Side-chain swaps in a nanobody against the S4 domain of tyrosine-tRNA ligase

The surface covered by this nanobody lies on the S4 RNA-binding domain of tyrosine-tRNA ligase from Gluconobacter oxydans. It takes in the end of a helix, the loop that follows, and a strand near the C terminus. All structures and outcomes here are computational predictions assessed at the interface, not measurements.

Target sequence: LPAFRVFQEAGLAASGGEARRLIRGGGGRVNDVVVSDENQTFTLDDLRDGVLKVSYGKKKHILLRPV

Starting nanobody: QVQLQESGGGLVQAGGSLTLSCAVSGLTSSISKMGWFRQAPGKEREFVAAINLDLNLAYYTDSVKGRFTISRDNAKNTVFLQMNSLKPEDTAVYYCAARLRYNSGPPITVGGYDYWGQGTQVTVSS

Predicted complex (target, then binder):
């Protein structure tokens, strides 16, 4: 799943374009690491304790879990 | 034409557990996500959890990490929120919400959902 889709699915961006701009601007993190490539892929190997932590700024955090 | 009915709320001591249920009826084939929101007195309604019905992917606000689990019945008529290790801060009215496939709002905001239940009170005493 590419990074811009991850942020869009987490609801931190309303569209793919907004997600790409968020990522290019350095405002987003996955597992507490800043994402700078909007096309970086995330897989099941990226899960920590069964979740992917997706963040916007210091206060907005959403946990994604495959079911 | 979707109708949502929550149940399972109540009074529980800190550290306790509750399971909320949301019965879904009507034209359910158009629903892309089901979500749970909560509203404490004096606060705005806030996102708690959602499930994407197409991708089978669950979403949680960070404050409920490891404590809450969203799930659904395989018949897809009922969505559950299992709440464990409850804290007084979890005290709120909990709302079930349904998101239609055409909704373009952010799925962690109130505007991202098209149908709402009436809410069920959860009170966690210390």
């Amino acid at each position: 799943l590419p990074a811009f889709r991850v942020f869009q699915e987490a609801g931190l961006a309303a569209s793919g374009g907004e997600a790409r701009r968020l990522i290019r601007g350095g405002g987003g993190r996955v597992n507490d690491v800043v994402v700078s490539d909007e096309n970086q892929t995330f897989t099941l190997d990226d899960l920590r304790d069964g979740v992917l932590k997706v963040s916007y700024g210091k206060k907005k955090h959403i946990l994604l879990r495959p079911v | 034409q979707v109708q949502l009915q929550e149940s399972g709320g109540g009074l529980v001591q800190a550290g306790g557990s509750l399971t909320l249920s949301c019965a879904v009826s009507g034209l359910t084939s158009s629903i892309s996500k089901m979500g749970w929101f909560r509203q404490a007195p004096g606060k705005e309604r806030e996102f708690v959890a959602a499930i994407n019905l197409d991708l089978n992917l669950a979403y949680y606000t960070d404050s409920v990490k490891g404590r809450f689990t969203i799930s659904r019945d395989n018949a897809k008529n009922t969505v559950f929120l299992q709440m464990n290790s409850l804290k007084p801060e979890d005290t709120a009215v909990y709302y079930c919400a349904a998101r239609l496939r055409y909704n373009s709002g952010p799925p962690i905001t109130v505007g991202g959902y098209d149908y709402w239940g009436q809410g069920t009170q959860v009170t966690v005493s210390s």

Residues are numbered sequentially along each chain, not by an antibody scheme. At the start, binder Asn56, Ala58, Tyr60 and Asp62 form backbone hydrogen bonds with target Val67, Arg65, Leu63 and His61, respectively. Binder Lys33, Asn52 and Tyr59 make polar contacts with target Glu9 in the helix, while Pro107 and Ile108 of the binder's CDR3 loop rest against target Gly11.

With Pro106 to Leu in CDR3, the binder is predicted to bind much more tightly. The proline only grazes target Gly11 and Ala14, and the leucine only grazes Glu9, so direct contact explains little. Binder Pro107 and Ile108 now meet target Glu9, the latter through a backbone hydrogen bond, although binder Lys33, Leu55 and Asn56 give up contacts. Removing the rigid proline may let the loop settle differently. This variant becomes the working design.

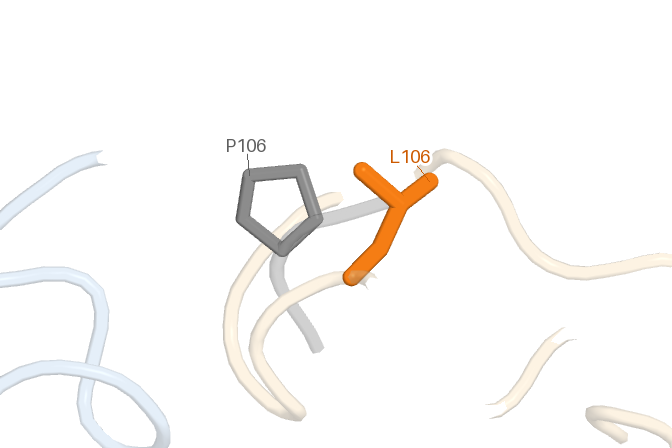
Pro106 to Leu is shown with the old binder laid onto the new pose, the old side chain gray and the new one orange; target residues, blue in other close-ups, are too distant to be drawn. Here and below, any dashes link polar atoms that lie close in one sampled model; the discussion ignores those that don't recur across predictions.

In terms of predicted binding, combining Lys33 to Arg in CDR1, Asn56 to Ile in CDR2 and Thr109 to Ile in CDR3 is a large step backward. The variant cannot be placed reliably on the target. The original residues supply, in order, a salt bridge to target Glu9, a backbone bond to Val67 and a hydrogen bond to the Ala10 backbone. Isoleucine lacks threonine's hydroxyl, which may matter, but no swap is tested separately and none is kept.

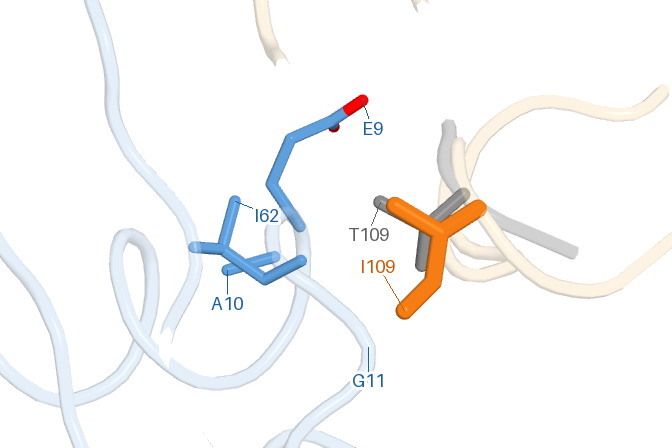
Thr109 to Ile is shown beside target Glu9, Ala10, Gly11 and Ile62.

Changing Asn52 to Tyr and Leu55 to Val in CDR2, along with Ile108 to Gly, sharply decreases the modelled affinity. No dependable complex emerges. In the working design, binder Asn52 and Ile108 both hydrogen-bond to target Glu9, whereas Leu55 has no stable contact. A bulky ring could crowd the glutamate, and glycine offers no side chain for packing. The swaps are dropped.

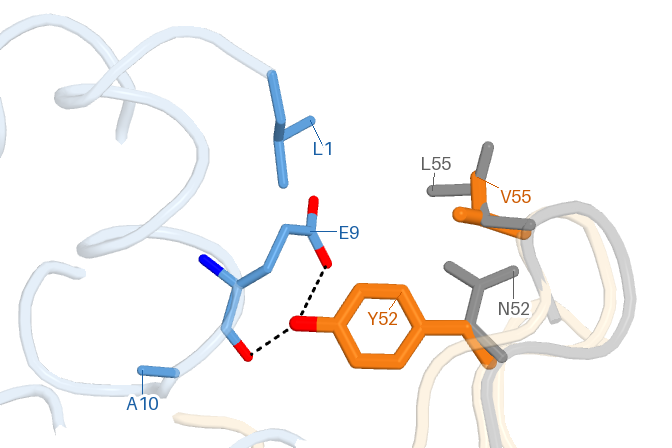
Asn52 to Tyr and Leu55 to Val are shown near target Leu1, Glu9 and Ala10.

Predicted affinity for Pro107 to Gly is essentially unaltered. The proline lies against target Gln8, Glu9 and Gly11, while the glycine instead forms a backbone hydrogen bond with Gly11. Binder Ile108 loses its hold on target Glu9, and CDR2 redistributes its packing. Gains and losses seem to cancel, and the working design stays as it is.

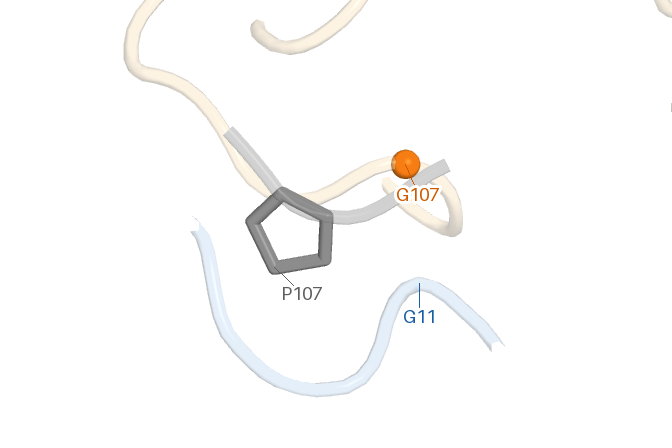
Pro107 to Gly is shown at target Gly11, with the old binder laid onto the new pose.

With Leu57 to Tyr in CDR2, computed binding weakens greatly. The leucine makes only glancing contacts, whereas the tyrosine sits against target Leu64 and Pro66. However, binder Ile108 and Thr109 lose their hydrogen bonds to target Glu9 and Ala10. In this setting the ring may be accommodated at the expense of CDR3, and it is not adopted.

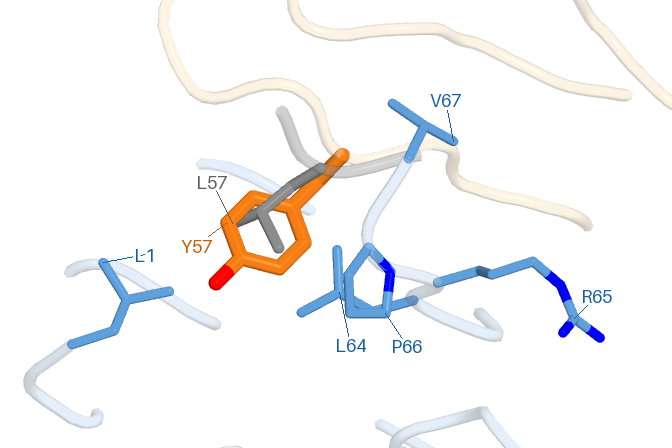
Leu57 to Tyr is shown among target Leu1, Leu64, Arg65, Pro66 and Val67.

With Asn56 to Pro, Leu57 to Tyr and Pro107 to Gly together, the binder is expected to bind more tightly. The pose shifts, and Tyr57 reaches target Leu1 and Glu9 as well as Leu64 and Pro66. Pro56 keeps the backbone bond to target Val67 and leans on that residue, Gly107 bonds to target Gly11, and binder Leu106 meets target Ala13. Target Glu9 loses its salt bridge with binder Lys33 and its contacts with Ile108. Since the tyrosine alone is unfavorable and the glycine alone is neutral, the gain presumably depends on Pro56 or on the combination. All three enter the working design.

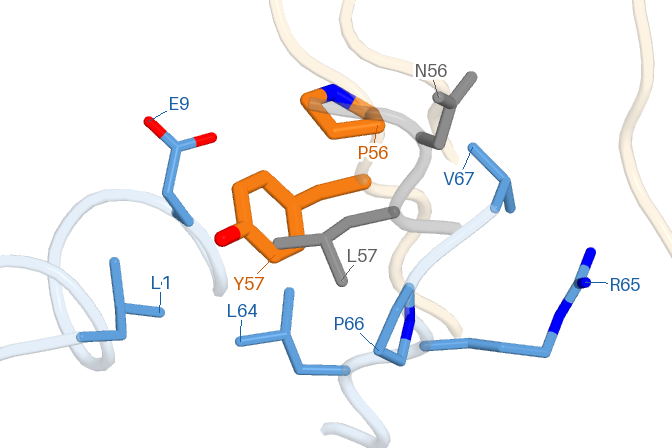
Leu57 to Tyr and Asn56 to Pro are shown with target Leu1, Glu9, Leu64, Pro66 and Val67.

In terms of modelled binding, the set of Pro56 to Ala, Tyr59 to Leu and Ile108 to Val is a major setback. Ala56 preserves the contacts with target Val67, but Leu59 in CDR2 no longer reaches target Gly11. Val108 loses both the backbone bond to Gly11 and contact with target Leu12. The smaller side chains may cover this target loop less well, and the set is discarded.

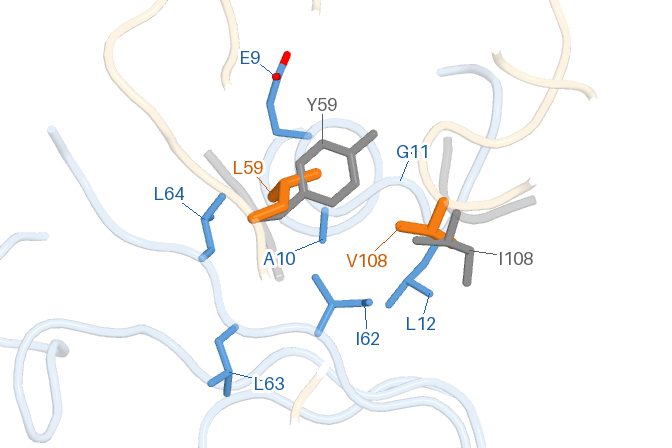
Tyr59 to Leu and Ile108 to Val are shown against target Glu9 through Leu12 and Ile62 through Leu64.

The Tyr57 to Pro swap greatly decreases predicted affinity. The tyrosine bridges target Leu1, Glu9, Leu64 and Pro66, whereas the proline variant has no trustworthy placement. Proline removes the aromatic ring and may also distort the backbone that pairs with the target strand. The working design is unchanged.

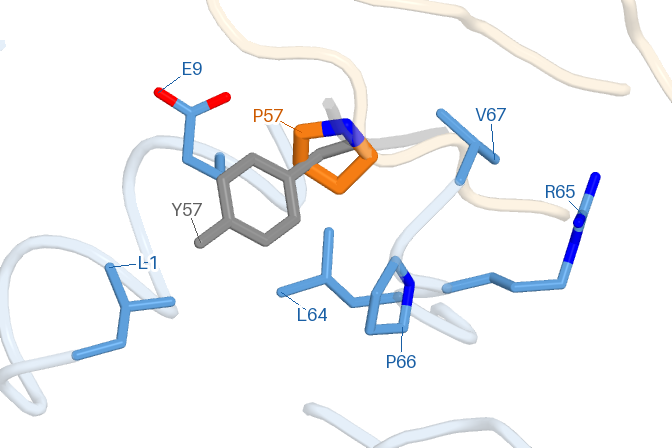
Tyr57 to Pro is laid onto the earlier design's pose, near target Leu1, Glu9, Leu64 and Pro66.

Computed affinity for Leu55 to Met, Tyr57 to Phe and Tyr102 to Arg together is improved. Phe57 covers the same target residues as the tyrosine, suggesting that the hydroxyl is dispensable. Met55 brushes target Arg5 as well as the Glu9 that leucine grazes, and position 102 in CDR3 has no lasting contact before or after. These contacts do not explain the gain or single out a swap. All three are carried forward.

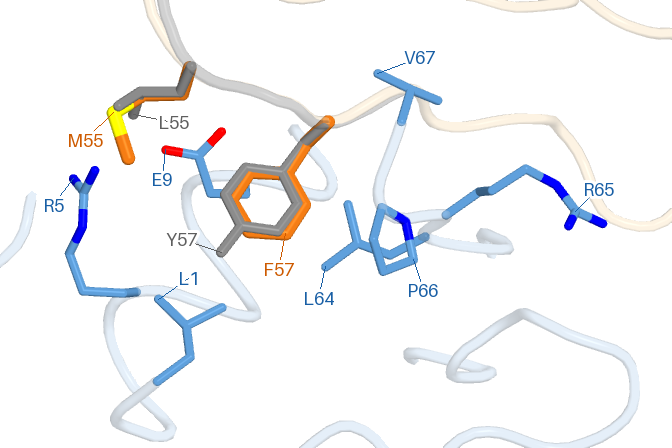
Tyr57 to Phe and Leu55 to Met are shown with target Leu1, Arg5, Glu9, Leu64 and Pro66.

With Pro56 to Phe, Phe57 to Met and Leu106 to Thr, the binder is predicted to bind far less tightly. Phe56 adds packing against target Val67, but Met57 lets go of target Leu1 and Glu9. At position 106, contact moves from target Ala13 and Ala14 to Leu12 and Ala13. Reduced coverage by position 57 is a plausible contributor, and the variant is set aside.

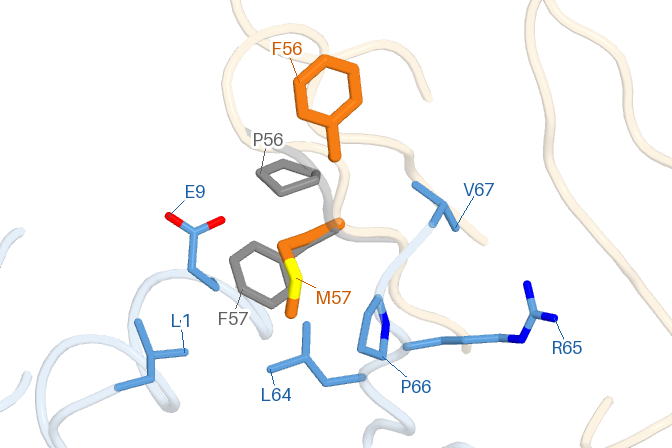
Phe57 to Met and Pro56 to Phe are shown with target Leu1, Glu9, Leu64, Pro66 and Val67.

For expected binding, Phe57 to Glu is a large step backward from the working design. The model finds no reliable arrangement of the two proteins. A carboxylate in the ring's place would face nonpolar target Leu1, Leu64 and Pro66 and the like-charged Glu9, which is probably a poor match. Phe57 stays.

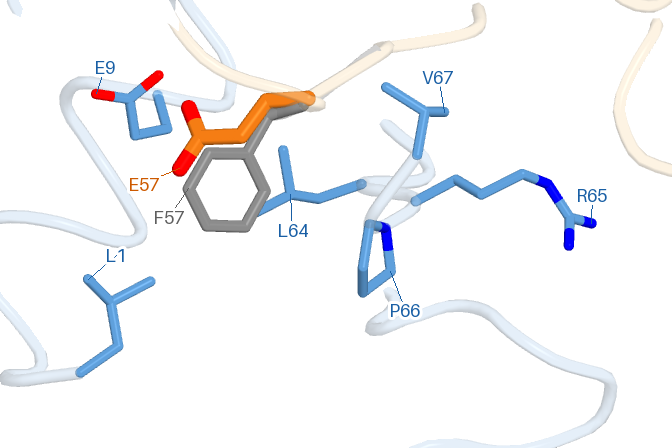
Phe57 to Glu is laid onto the earlier design's pose, near target Leu1, Glu9, Leu64 and Pro66.

Changing Gly105 to Met in CDR3 does not appreciably alter the modelled affinity. Either residue merely skims target Ala14, so the longer side chain seems to find little to engage. Binder Leu106 gains contact with target Leu12, while Ile108 loses its backbone bond to target Gly11. The swap is not retained.

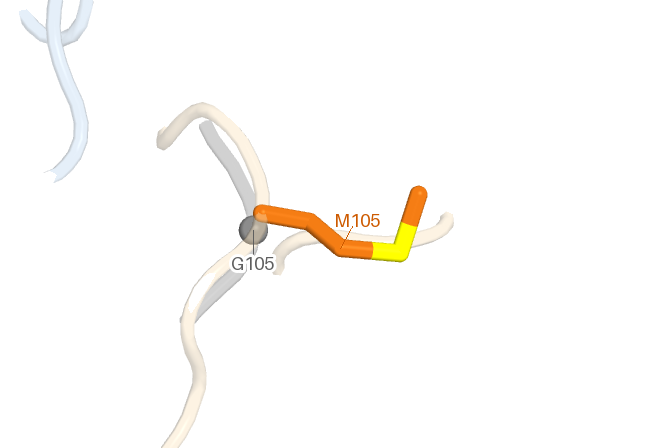
Gly105 to Met is shown with no target residue close enough to be drawn.

Predicted affinity for Pro56 to Tyr, Ala58 to Val and Ser104 to Arg together is compromised. Both CDR2 positions keep their backbone bonds and add packing, Tyr56 against target Val67 and Val58 against target Arg65 and Val67. Binder Tyr60, however, loses contact with target Arg65. In CDR3, Arg104 hardly reaches target Ala14, much like the serine. The contacts give no clear cause for the decline, and the swaps are dropped.

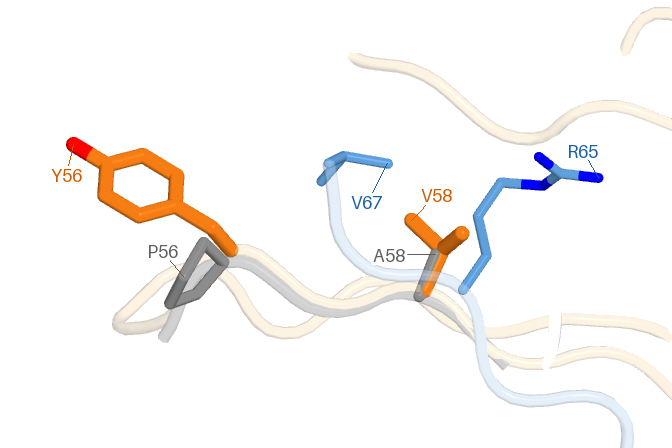
Ala58 to Val and Pro56 to Tyr are shown beside target Arg65 and Val67.

With Leu106 to Gly, Gly107 to Ser and Ile108 to Leu, computed binding weakens sharply. Position 106 no longer covers target Ala13 and Ala14, and positions 107 and 108 lose their backbone bonds to target Gly11. Framework Asp62 also loses its bond to target His61. This stretch of CDR3 appears to need a particular shape to follow the target loop, and the working design keeps its residues.

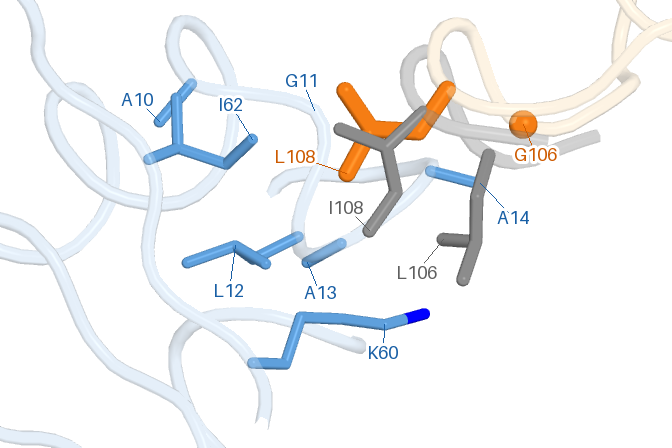
Ile108 to Leu and Leu106 to Gly are shown with target Ala10 through Ala14, Lys60 and Ile62.

With Pro56 to Gly, Phe57 to Leu and Ser104 to Lys, the binder is expected to bind less tightly. Gly56 maintains the backbone bond to target Val67, and Lys104 remains at the fringe by target Ala14. Leu57 retains target Glu9 but loses Leu1, Leu64 and Pro66. That lost packing may be responsible, though glycine's flexibility could contribute. None of the swaps is kept.

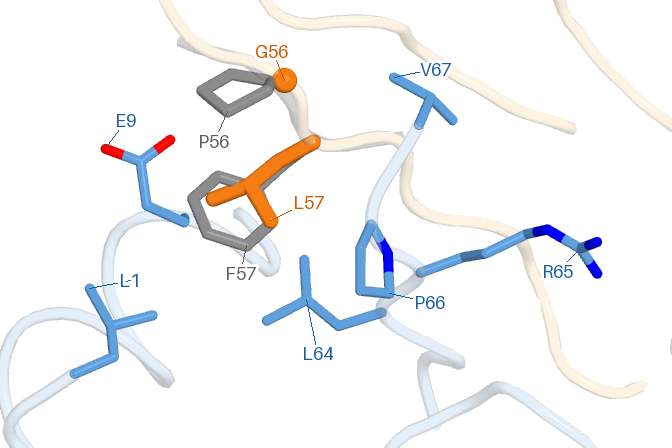
Phe57 to Leu and Pro56 to Gly are shown with target Leu1, Glu9, Leu64, Pro66 and Val67.

In terms of predicted binding, Ile108 to His is a large loss. Histidine still meets target Ile62, but trades the packing and backbone bond at Gly11 for packing and a hydrogen bond at Ala10. Polar contacts appear elsewhere, including a salt bridge from binder Lys65 to target Asp49. Meanwhile, binder Tyr59 leaves target Gly11 and Ile62, and binder Asp62 loses its bond to target His61. The polar ring probably disturbs a close nonpolar fit, and Ile108 stays.

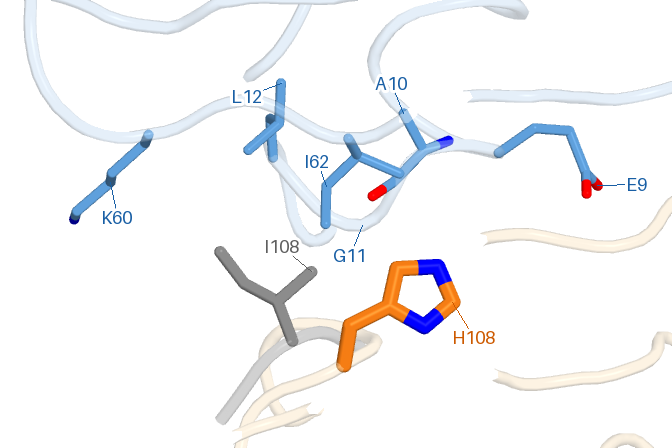
Ile108 to His is shown with target Glu9 through Leu12, Lys60 and Ile62.

The Phe57 to Val swap decreases computed affinity. Where the ring spans target Leu1, Glu9, Leu64 and Pro66, valine only brushes Leu64, Arg65 and Val67. It seems too short to fill the site, and new packing between binder Pro56 and target Val67 does not compensate. The swap is not adopted.

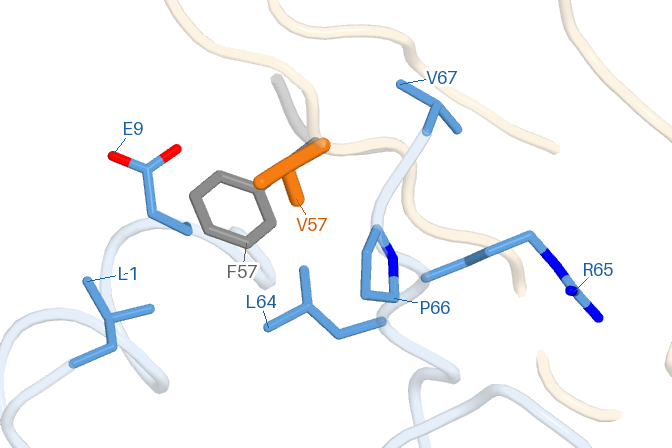
Phe57 to Val is shown with target Leu1, Glu9 and Leu64 through Val67.

The best design overall carries Leu55 to Met, Asn56 to Pro, Leu57 to Phe, Tyr102 to Arg, Pro106 to Leu and Pro107 to Gly. Its interface is modelled with confidence, and it is predicted to bind far better than the starting nanobody.

Final sequence: QVQLQESGGGLVQAGGSLTLSCAVSGLTSSISKMGWFRQAPGKEREFVAAINLDMPFAYYTDSVKGRFTISRDNAKNTVFLQMNSLKPEDTAVYYCAARLRRNSGLGITVGGYDYWGQGTQVTVSS

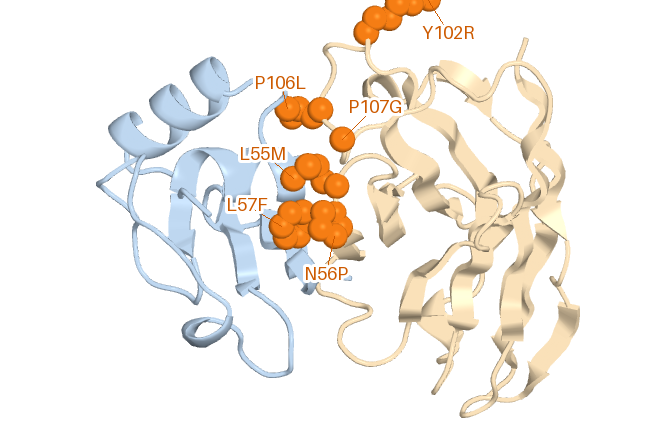
The whole final complex is shown with the target pale blue, the binder pale orange and the side chains that differ from the start as orange spheres.

The predictions favor a binder that pairs with the target's C-terminal strand while covering the neighboring helix end and loop. Binder positions 56, 58, 60 and 62 supply the backbone pairing, with compact Pro56 and Ala58 in the best combination. Binder Asn52 hydrogen-bonds to target Glu9, Tyr59 spans helix and strand, and framework Phe47 and Lys65 rest on target Ile62 and Leu63. Once Pro56 and Gly107 are present, binder position 57 favors an aromatic ring broad enough to reach target Leu1, Glu9, Leu64 and Pro66. In CDR3, the preferred pattern is leucine at 106, glycine at 107 and nonpolar, branched isoleucine at 108, with the last two bonding through their backbones to target Gly11.

In that setting, the predictions disfavor an acidic residue, proline or a small aliphatic side chain at binder position 57, and histidine at 108. Combinations that enlarge positions 56 and 58, replace Asn52 or shrink Tyr59 also fare worse, although those swaps are not isolated. Extra contacts alone are a poor guide, since several variants gain them while losing their fit elsewhere on the target.